Shaping a nanobody against a CoA-binding domain-containing protein

The site on this target, a CoA-binding domain-containing protein from Bacteroidota, poses a problem of mixed chemistry. Its helices and loops present hydrophobic side chains, charges of both signs and exposed backbone. A binder has to cover the nonpolar surface while giving the polar groups suitable partners in place of water. Every structure described here, and every gain, loss or neutral effect, is an estimate from computation and not a measurement.

Target sequence: MSKKTLVLGASLKAERYSNIVIHRLRKYNVETVAIGLRPGTIDDVAIDTDLVPYEDVDTVTLYLNPQRQEPYYEYILSLNPNRVIFNPGTENPTFYKKLQNDGVEVEVACTLVMLGTKQY

Starting nanobody: QVQLVESGGGLVQAGGSLRLSCAASERTFSILVMGWFRQAPGKEREFVAAILWYDDFTDYADSVKGRFTISRDNNKNTISLQMNSLKPEDTAVYYCAAGWGGESVGSISDYDHWGQGTQVTVSS

Structure prediction before any mutation:
Amino acid sequence: MSKKTLVLGASLKAERYSNIVIHRLRKYNVETVAIGLRPGTIDDVAIDTDLVPYEDVDTVTLYLNPQRQEPYYEYILSLNPNRVIFNPGTENPTFYKKLQNDGVEVEVACTLVMLGTKQY
Amino acid sequence: QVQLVESGGGLVQAGGSLRLSCAASERTFSILVMGWFRQAPGKEREFVAAILWYDDFTDYADSVKGRFTISRDNNKNTISLQMNSLKPEDTAVYYCAAGWGGESVGSISDYDHWGQGTQVTVSS
Repeated sequence: MSKKTLVLGASLKAERYSNIVIHRLRKYNVETVAIGLRPGTIDDVAIDTDLVPYEDVDTVTLYLNPQRQEPYYEYILSLNPNRVIFNPGTENPTFYKKLQNDGVEVEVACTLVMLGTKQY
Repeated sequence: QVQLVESGGGLVQAGGSLRLSCAASERTFSILVMGWFRQAPGKEREFVAAILWYDDFTDYADSVKGRFTISRDNNKNTISLQMNSLKPEDTAVYYCAAGWGGESVGSISDYDHWGQGTQVTVSS
């Protein structure tokens, strides 16, 4: 089953993990949408700069530090994802509680490692 | 804890080649990236090259692109750095490093484990 994924904090810079992860999600045929500060395209994925109300998002993977996550709490909850992944440097226990209260699974893990080890 | 041990440093004439190796004695599933940094006397430690452990992505500092090649052997928990066309400005202590992620592949603050370093000296 496809795990349609929103990458939140996408970057056009090839050396950024938020860029690399989009390439890898698409290599593994994961349906991918992306939000970042600069419009552009990574592989076949456009970066939206607005809070687009995507439908059927299974997974949100975060590439934002905890302070930058605050404006997105309600947006992420509104997407009704099955899980949110907190990559290294994005750990946010305050947000974990909000997600868990809404029945959203919290994973504190590296998305690239999960993809590389077939644990995604 | 991961322990990183570098080898392969030495003295070489300009235009020559060296191959560095780095062995990880133990590795956890949290390690995403391994790489090489270098530090010349009186300078800050700088990024040289990195490779992702579960992917073929590599990145290089502009100063070494086309001359250096990073590779890995997951079965031996090693990475290697093939250094060709060496120049006197490549003289430095080379450090192997490993990290679990963060912002970018080349960001020194995202590397959690460091080797002791191996000296590379390129004579003119």

Residues are numbered sequentially along each chain, without an antibody numbering scheme. In the starting model, the nanobody's CDR1 and CDR2 loops lie against the target's helices, while CDR3 meets target residues E15, R16, Y17 and P88. Each variant changes one nanobody residue and is compared with the parent sequence, the best design up to that point.

1. For E103->D in CDR3, the predicted effect is neutral. Glutamate lies against target R16, forms a salt bridge with it, and makes a backbone-to-backbone hydrogen bond with target Y17. Aspartate carries the same charge on a side chain one methylene shorter, and here it preserves all of these interactions. The parent sequence stays as it is.

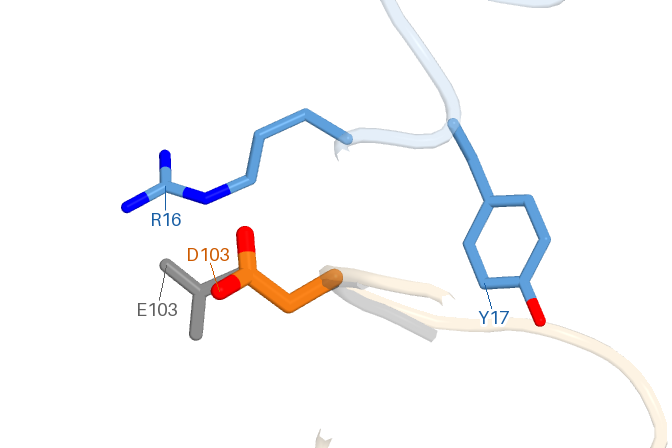
E103->D is shown with target R16 and Y17, with the old side chain in gray, the new one in orange and target residues in blue. The close-ups each come from a single predicted structure, whose polar contacts are dashed; the text goes by what most predictions agree on, which may be fewer bonds.

2. Y54->E in CDR2 has a negative predicted effect. The tyrosine rests on a helical patch formed by target V113, G116 and T117, whereas glutamate only grazes G116. Contacts also disappear between nanobody L32 and target C110, and between nanobody D55 and target R24. A broad ring probably suits this uncharged patch better than a carboxylate, which is costly to strip of water. Y54 is retained.

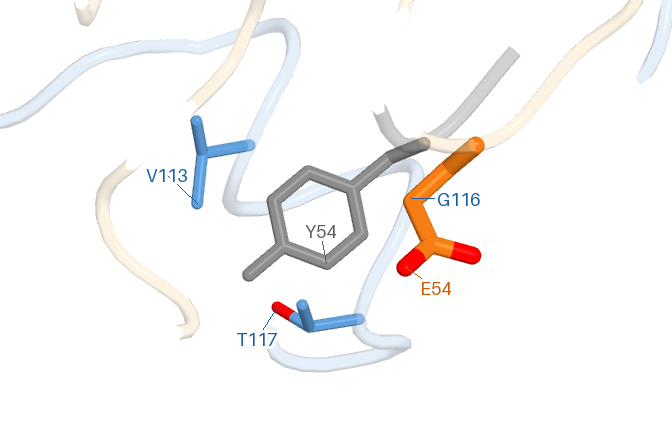
Y54->E is shown with target V113, G116 and T117.

3. With L32->A in CDR1, the predicted effect is positive. Leucine contacts target Y17, C110, L112 and V113, while alanine just brushes C110 and V113. Meanwhile, nanobody S104 trades its side-by-side contact with target E15 and R16 for a hydrogen bond to the E15 backbone. The leucine may have been crowding the interface, so that removing bulk lets CDR3 settle differently. A32 enters the parent sequence.

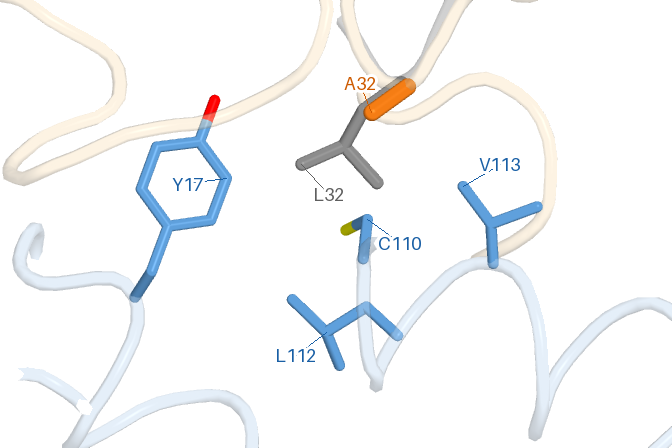
L32->A is shown with target Y17, C110, L112 and V113.

4. The predicted effect of S104->G in CDR3 is strongly negative. Serine's hydrogen bond to the backbone of target E15 is lost, and glycine makes only glancing contact with target E15, R16 and Y17. Removing the hydroxyl while making the loop more flexible plausibly loosens this segment. The parent sequence keeps S104.

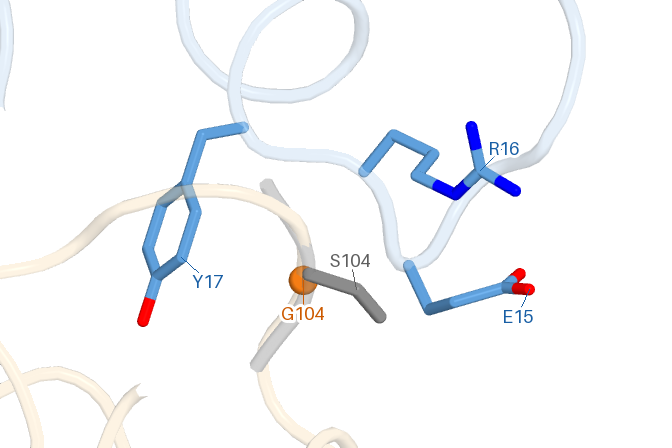
S104->G is shown with target E15, R16 and Y17.

5. E103->D, now made in the parent sequence containing A32, has a strongly negative predicted effect. Aspartate keeps the contact and salt bridge with target R16, but this time the backbone hydrogen bond to target Y17 is lost. In this background, the shorter side chain may reach the arginine only by pulling the loop out of position. A change tolerated in one sequence can thus be costly in a close relative, and E103 stays.

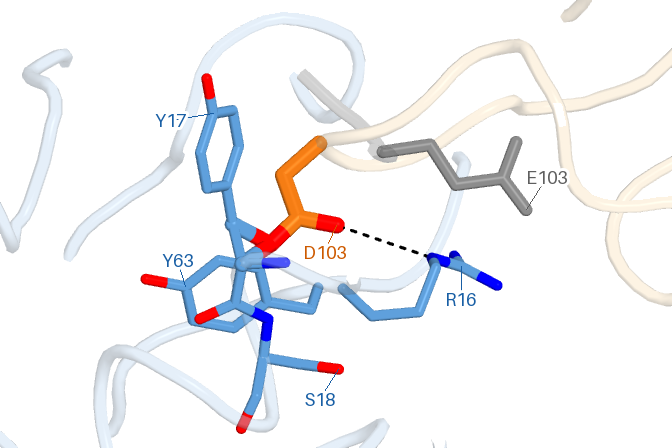
E103->D is shown with target R16, Y17, S18 and Y63.

6. L52->P in CDR2 gives a strongly negative predicted effect. The leucine now lies only lightly against target Y17, I20 and L112, yet the proline variant cannot be placed on the target with confidence. Proline restricts the backbone and lacks an amide hydrogen, so it may distort CDR2. The change is discarded.

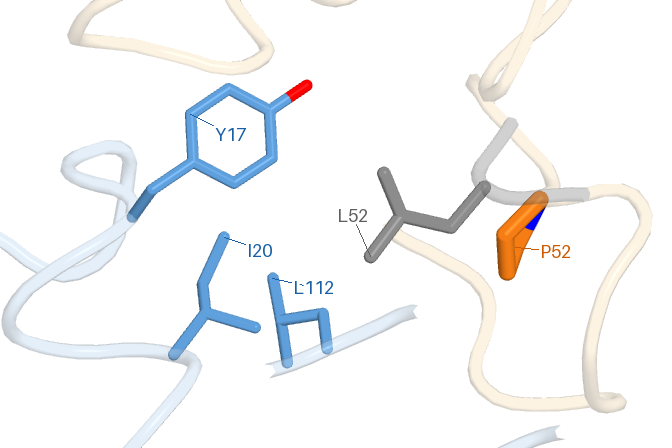
L52->P is shown with target Y17, I20 and L112.

7. For G106->R in CDR3, the predicted effect is positive. Glycine has no consistent contact with the target, whereas arginine lies against target E15. Added surface and a positive charge near an acidic residue could both help, although no salt bridge is identified. The parent sequence now carries L32->A/G106->R.

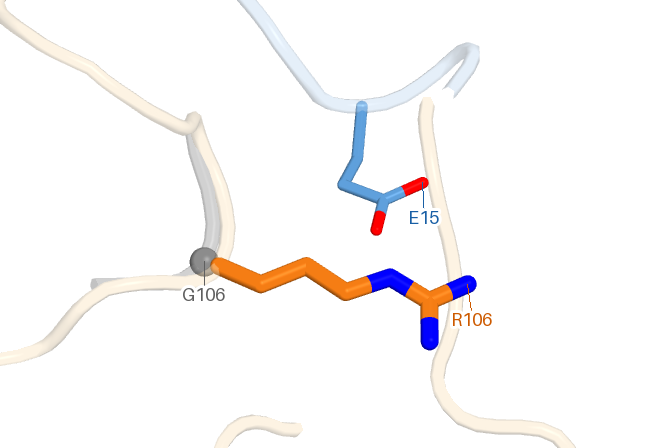
G106->R is shown with target E15.

8. E103->L in CDR3 has a negative predicted effect. Leucine maintains the backbone hydrogen bond to target Y17 but loses both the contact and the salt bridge with target R16. Taken with the aspartate variants, this suggests that the position works best when it supplies charge pairing and backbone pairing together. Glutamate remains.

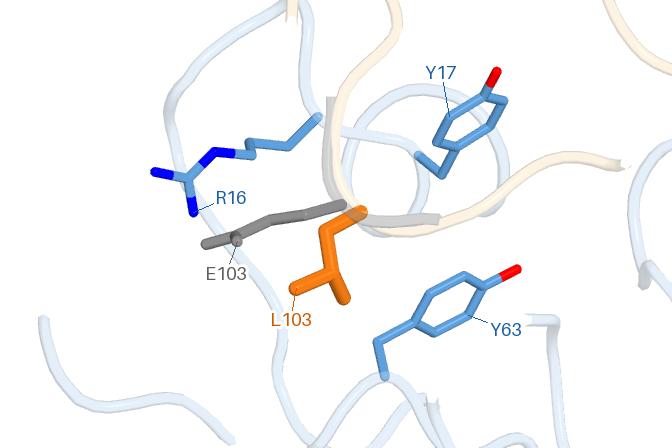
E103->L is shown with target R16, Y17 and Y63.

9. The predicted effect is strongly negative for G101->D in CDR3. Glycine only skims target Y17 and P88. Aspartate presses against both and against target C110, which nanobody W100 now reaches too. The extra contact probably comes at the price of burying a charge among largely nonpolar groups, or of straining a loop that needs glycine. G101 is kept.

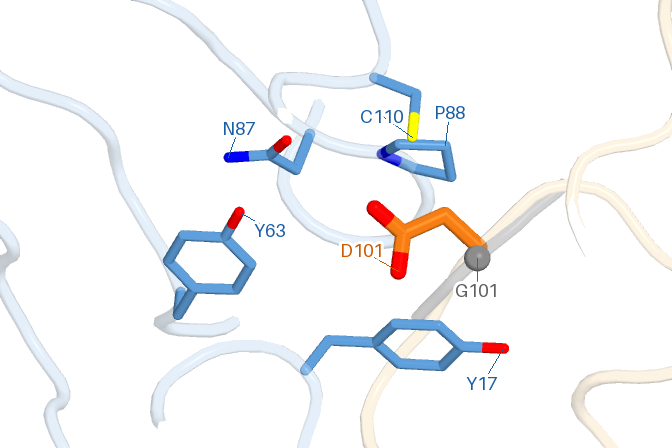
G101->D is shown with target Y17, Y63, N87, P88 and C110.

10. With V33->N in CDR1, the predicted effect is strongly negative. Valine has only marginal contact with target Y17, but the asparagine variant yields no reliable arrangement of the complex. So slight a contact hardly explains the loss, and valine may instead help to support the nanobody's own loops. The parent sequence is unchanged.

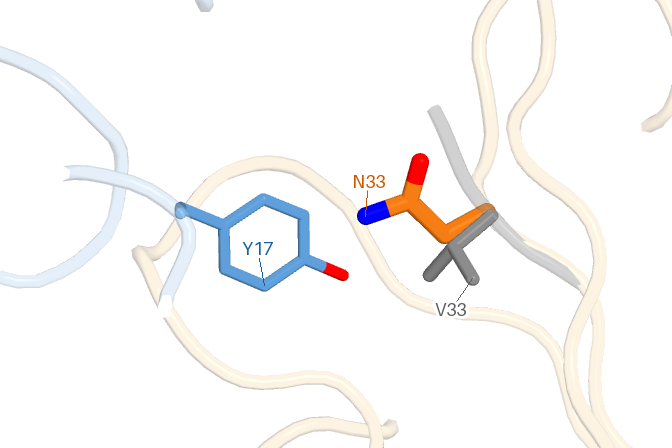
V33->N is shown with target Y17, with the variant laid onto the earlier design's pose.

11. W100->K in CDR3 yields a positive predicted effect. Both side chains lie against target P88, so the contacts do not explain the gain. Lysine's methylene chain can presumably cover the proline with less bulk while leaving its charged tip in water. The parent sequence becomes L32->A/W100->K/G106->R.

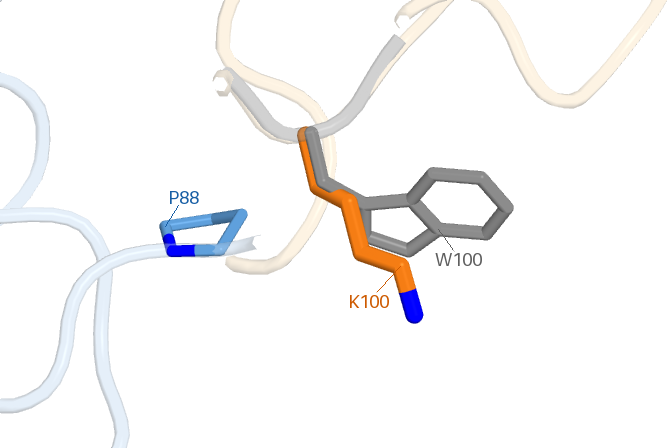
W100->K is shown with target P88.

12. For D55->S in CDR2, the predicted effect is strongly negative. Aspartate lies against target R24 and forms a salt bridge with it, while serine contacts target I20 instead. A short, neutral side chain cannot replace the charge pair, which likely anchors CDR2 on this helix. D55 is retained.

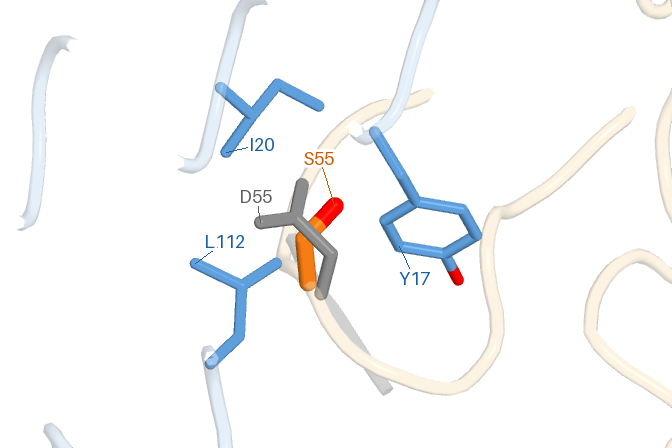
D55->S is shown with target Y17, I20 and L112, with the old binder laid onto the new pose.

13. G102->D in CDR3 has a negative predicted effect. Glycine sits lightly against target Y17, Y63 and P88. Aspartate makes firmer contact with P88, but nanobody S104 loses its hydrogen bond to the backbone of target E15. Adding a side chain here appears to disturb the loop farther along, and the change is not adopted.

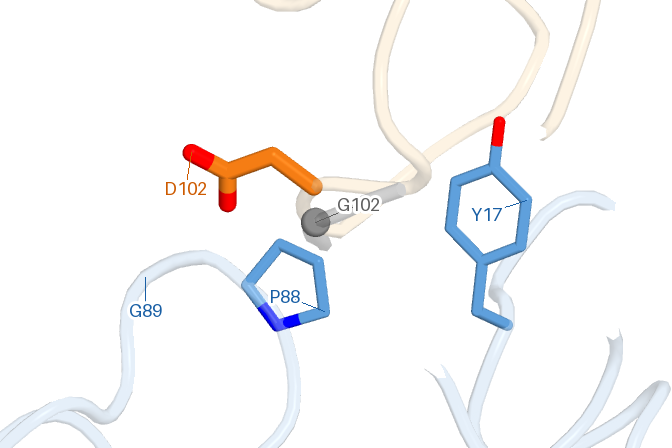
G102->D is shown with target Y17, P88 and G89.

14. The predicted effect of F57->I in CDR2 is strongly negative. Phenylalanine rests on target I20, whereas isoleucine contacts target R24 instead. Both are hydrophobic, so the difference probably lies in shape, with the flat ring covering I20 in a way the shorter, branched chain cannot. F57 stays.

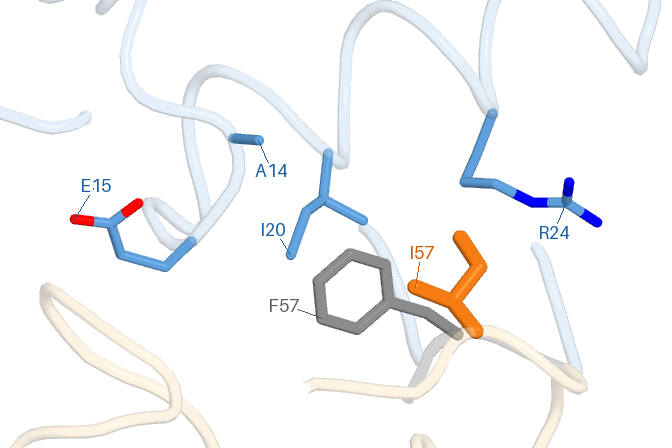
F57->I is shown with target A14, E15, I20 and R24.

15. V33->L in CDR1 produces a strongly negative predicted effect. Leucine, like valine, only grazes target Y17. Nanobody L52 gains closer contact with target Y17 and I20, and nanobody D56 forms a salt bridge with target K27, but these additions do not account for a loss. Since polar asparagine and larger leucine both fare poorly, valine's compact, beta-branched shape may be what matters. V33 is kept.

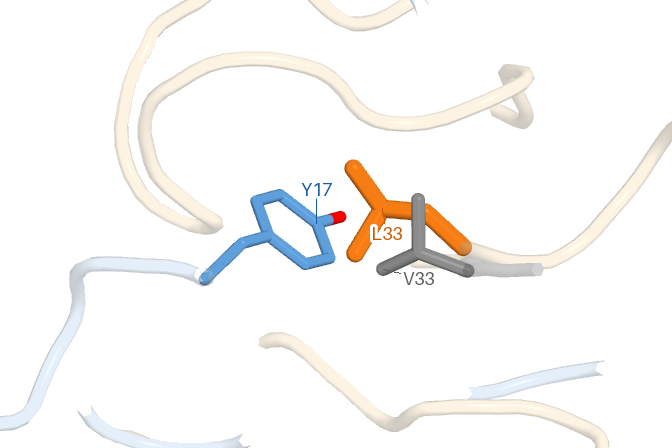
V33->L is shown with target Y17.

16. With L52->V in CDR2, the predicted effect is strongly negative. Leucine's light contacts with target Y17, I20 and L112 vanish, the nanobody shifts on the target, and its K100 leaves target P88. Together with the proline result, this suggests that leucine's length and shape help to seat the binder. L52 remains in the parent sequence.

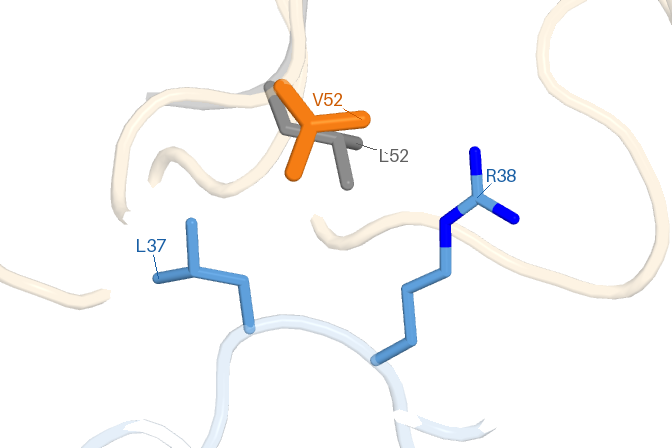
L52->V is shown with target L37 and R38, with the old binder laid onto the new pose.

The best design overall is L32->A/W100->K/G106->R. Its predicted effect relative to the starting nanobody is strongly positive, and its interface is modelled with confidence.

Final nanobody: QVQLVESGGGLVQAGGSLRLSCAASERTFSIAVMGWFRQAPGKEREFVAAILWYDDFTDYADSVKGRFTISRDNNKNTISLQMNSLKPEDTAVYYCAAGKGGESVRSISDYDHWGQGTQVTVSS

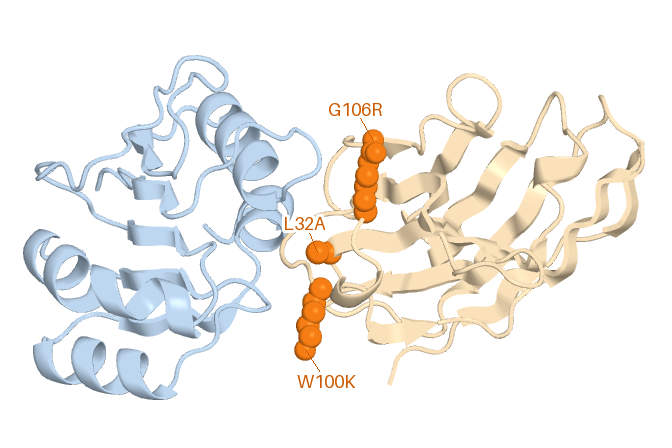
The whole final complex is shown with the target in pale blue, the binder in pale orange and the side chains that differ from the start as orange spheres.

The predictions favor a binder that pairs acidic side chains with the target's arginines, using D55 for R24 and the full length of E103 for R16. They favor aromatic rings over the helices, with nanobody Y54 on target V113, G116 and T117, and nanobody F57 on target I20. Nanobody F29, which was never varied, also meets target T117 in the final model. In CDR3, the main chains of E103 and V105 pair with those of target Y17 and E15, respectively, while a serine at 104 hydrogen-bonds to the E15 backbone. Arginine is preferred to glycine at nanobody position 106, beside target E15, and lysine to tryptophan at 100, over target P88.

The predictions also favor a small side chain at nanobody position 32, glycines at 101 and 102, and keeping V33 and L52 despite their slight contact with the target. They weigh against removing either arginine's acidic partner, replacing the rings at 54 and 57, or placing carboxylates against the uncharged surfaces around target P88 and V113. At this site, added contact is no guarantee of stronger predicted binding, which seems to depend more on each loop having the room and shape to reach its partners.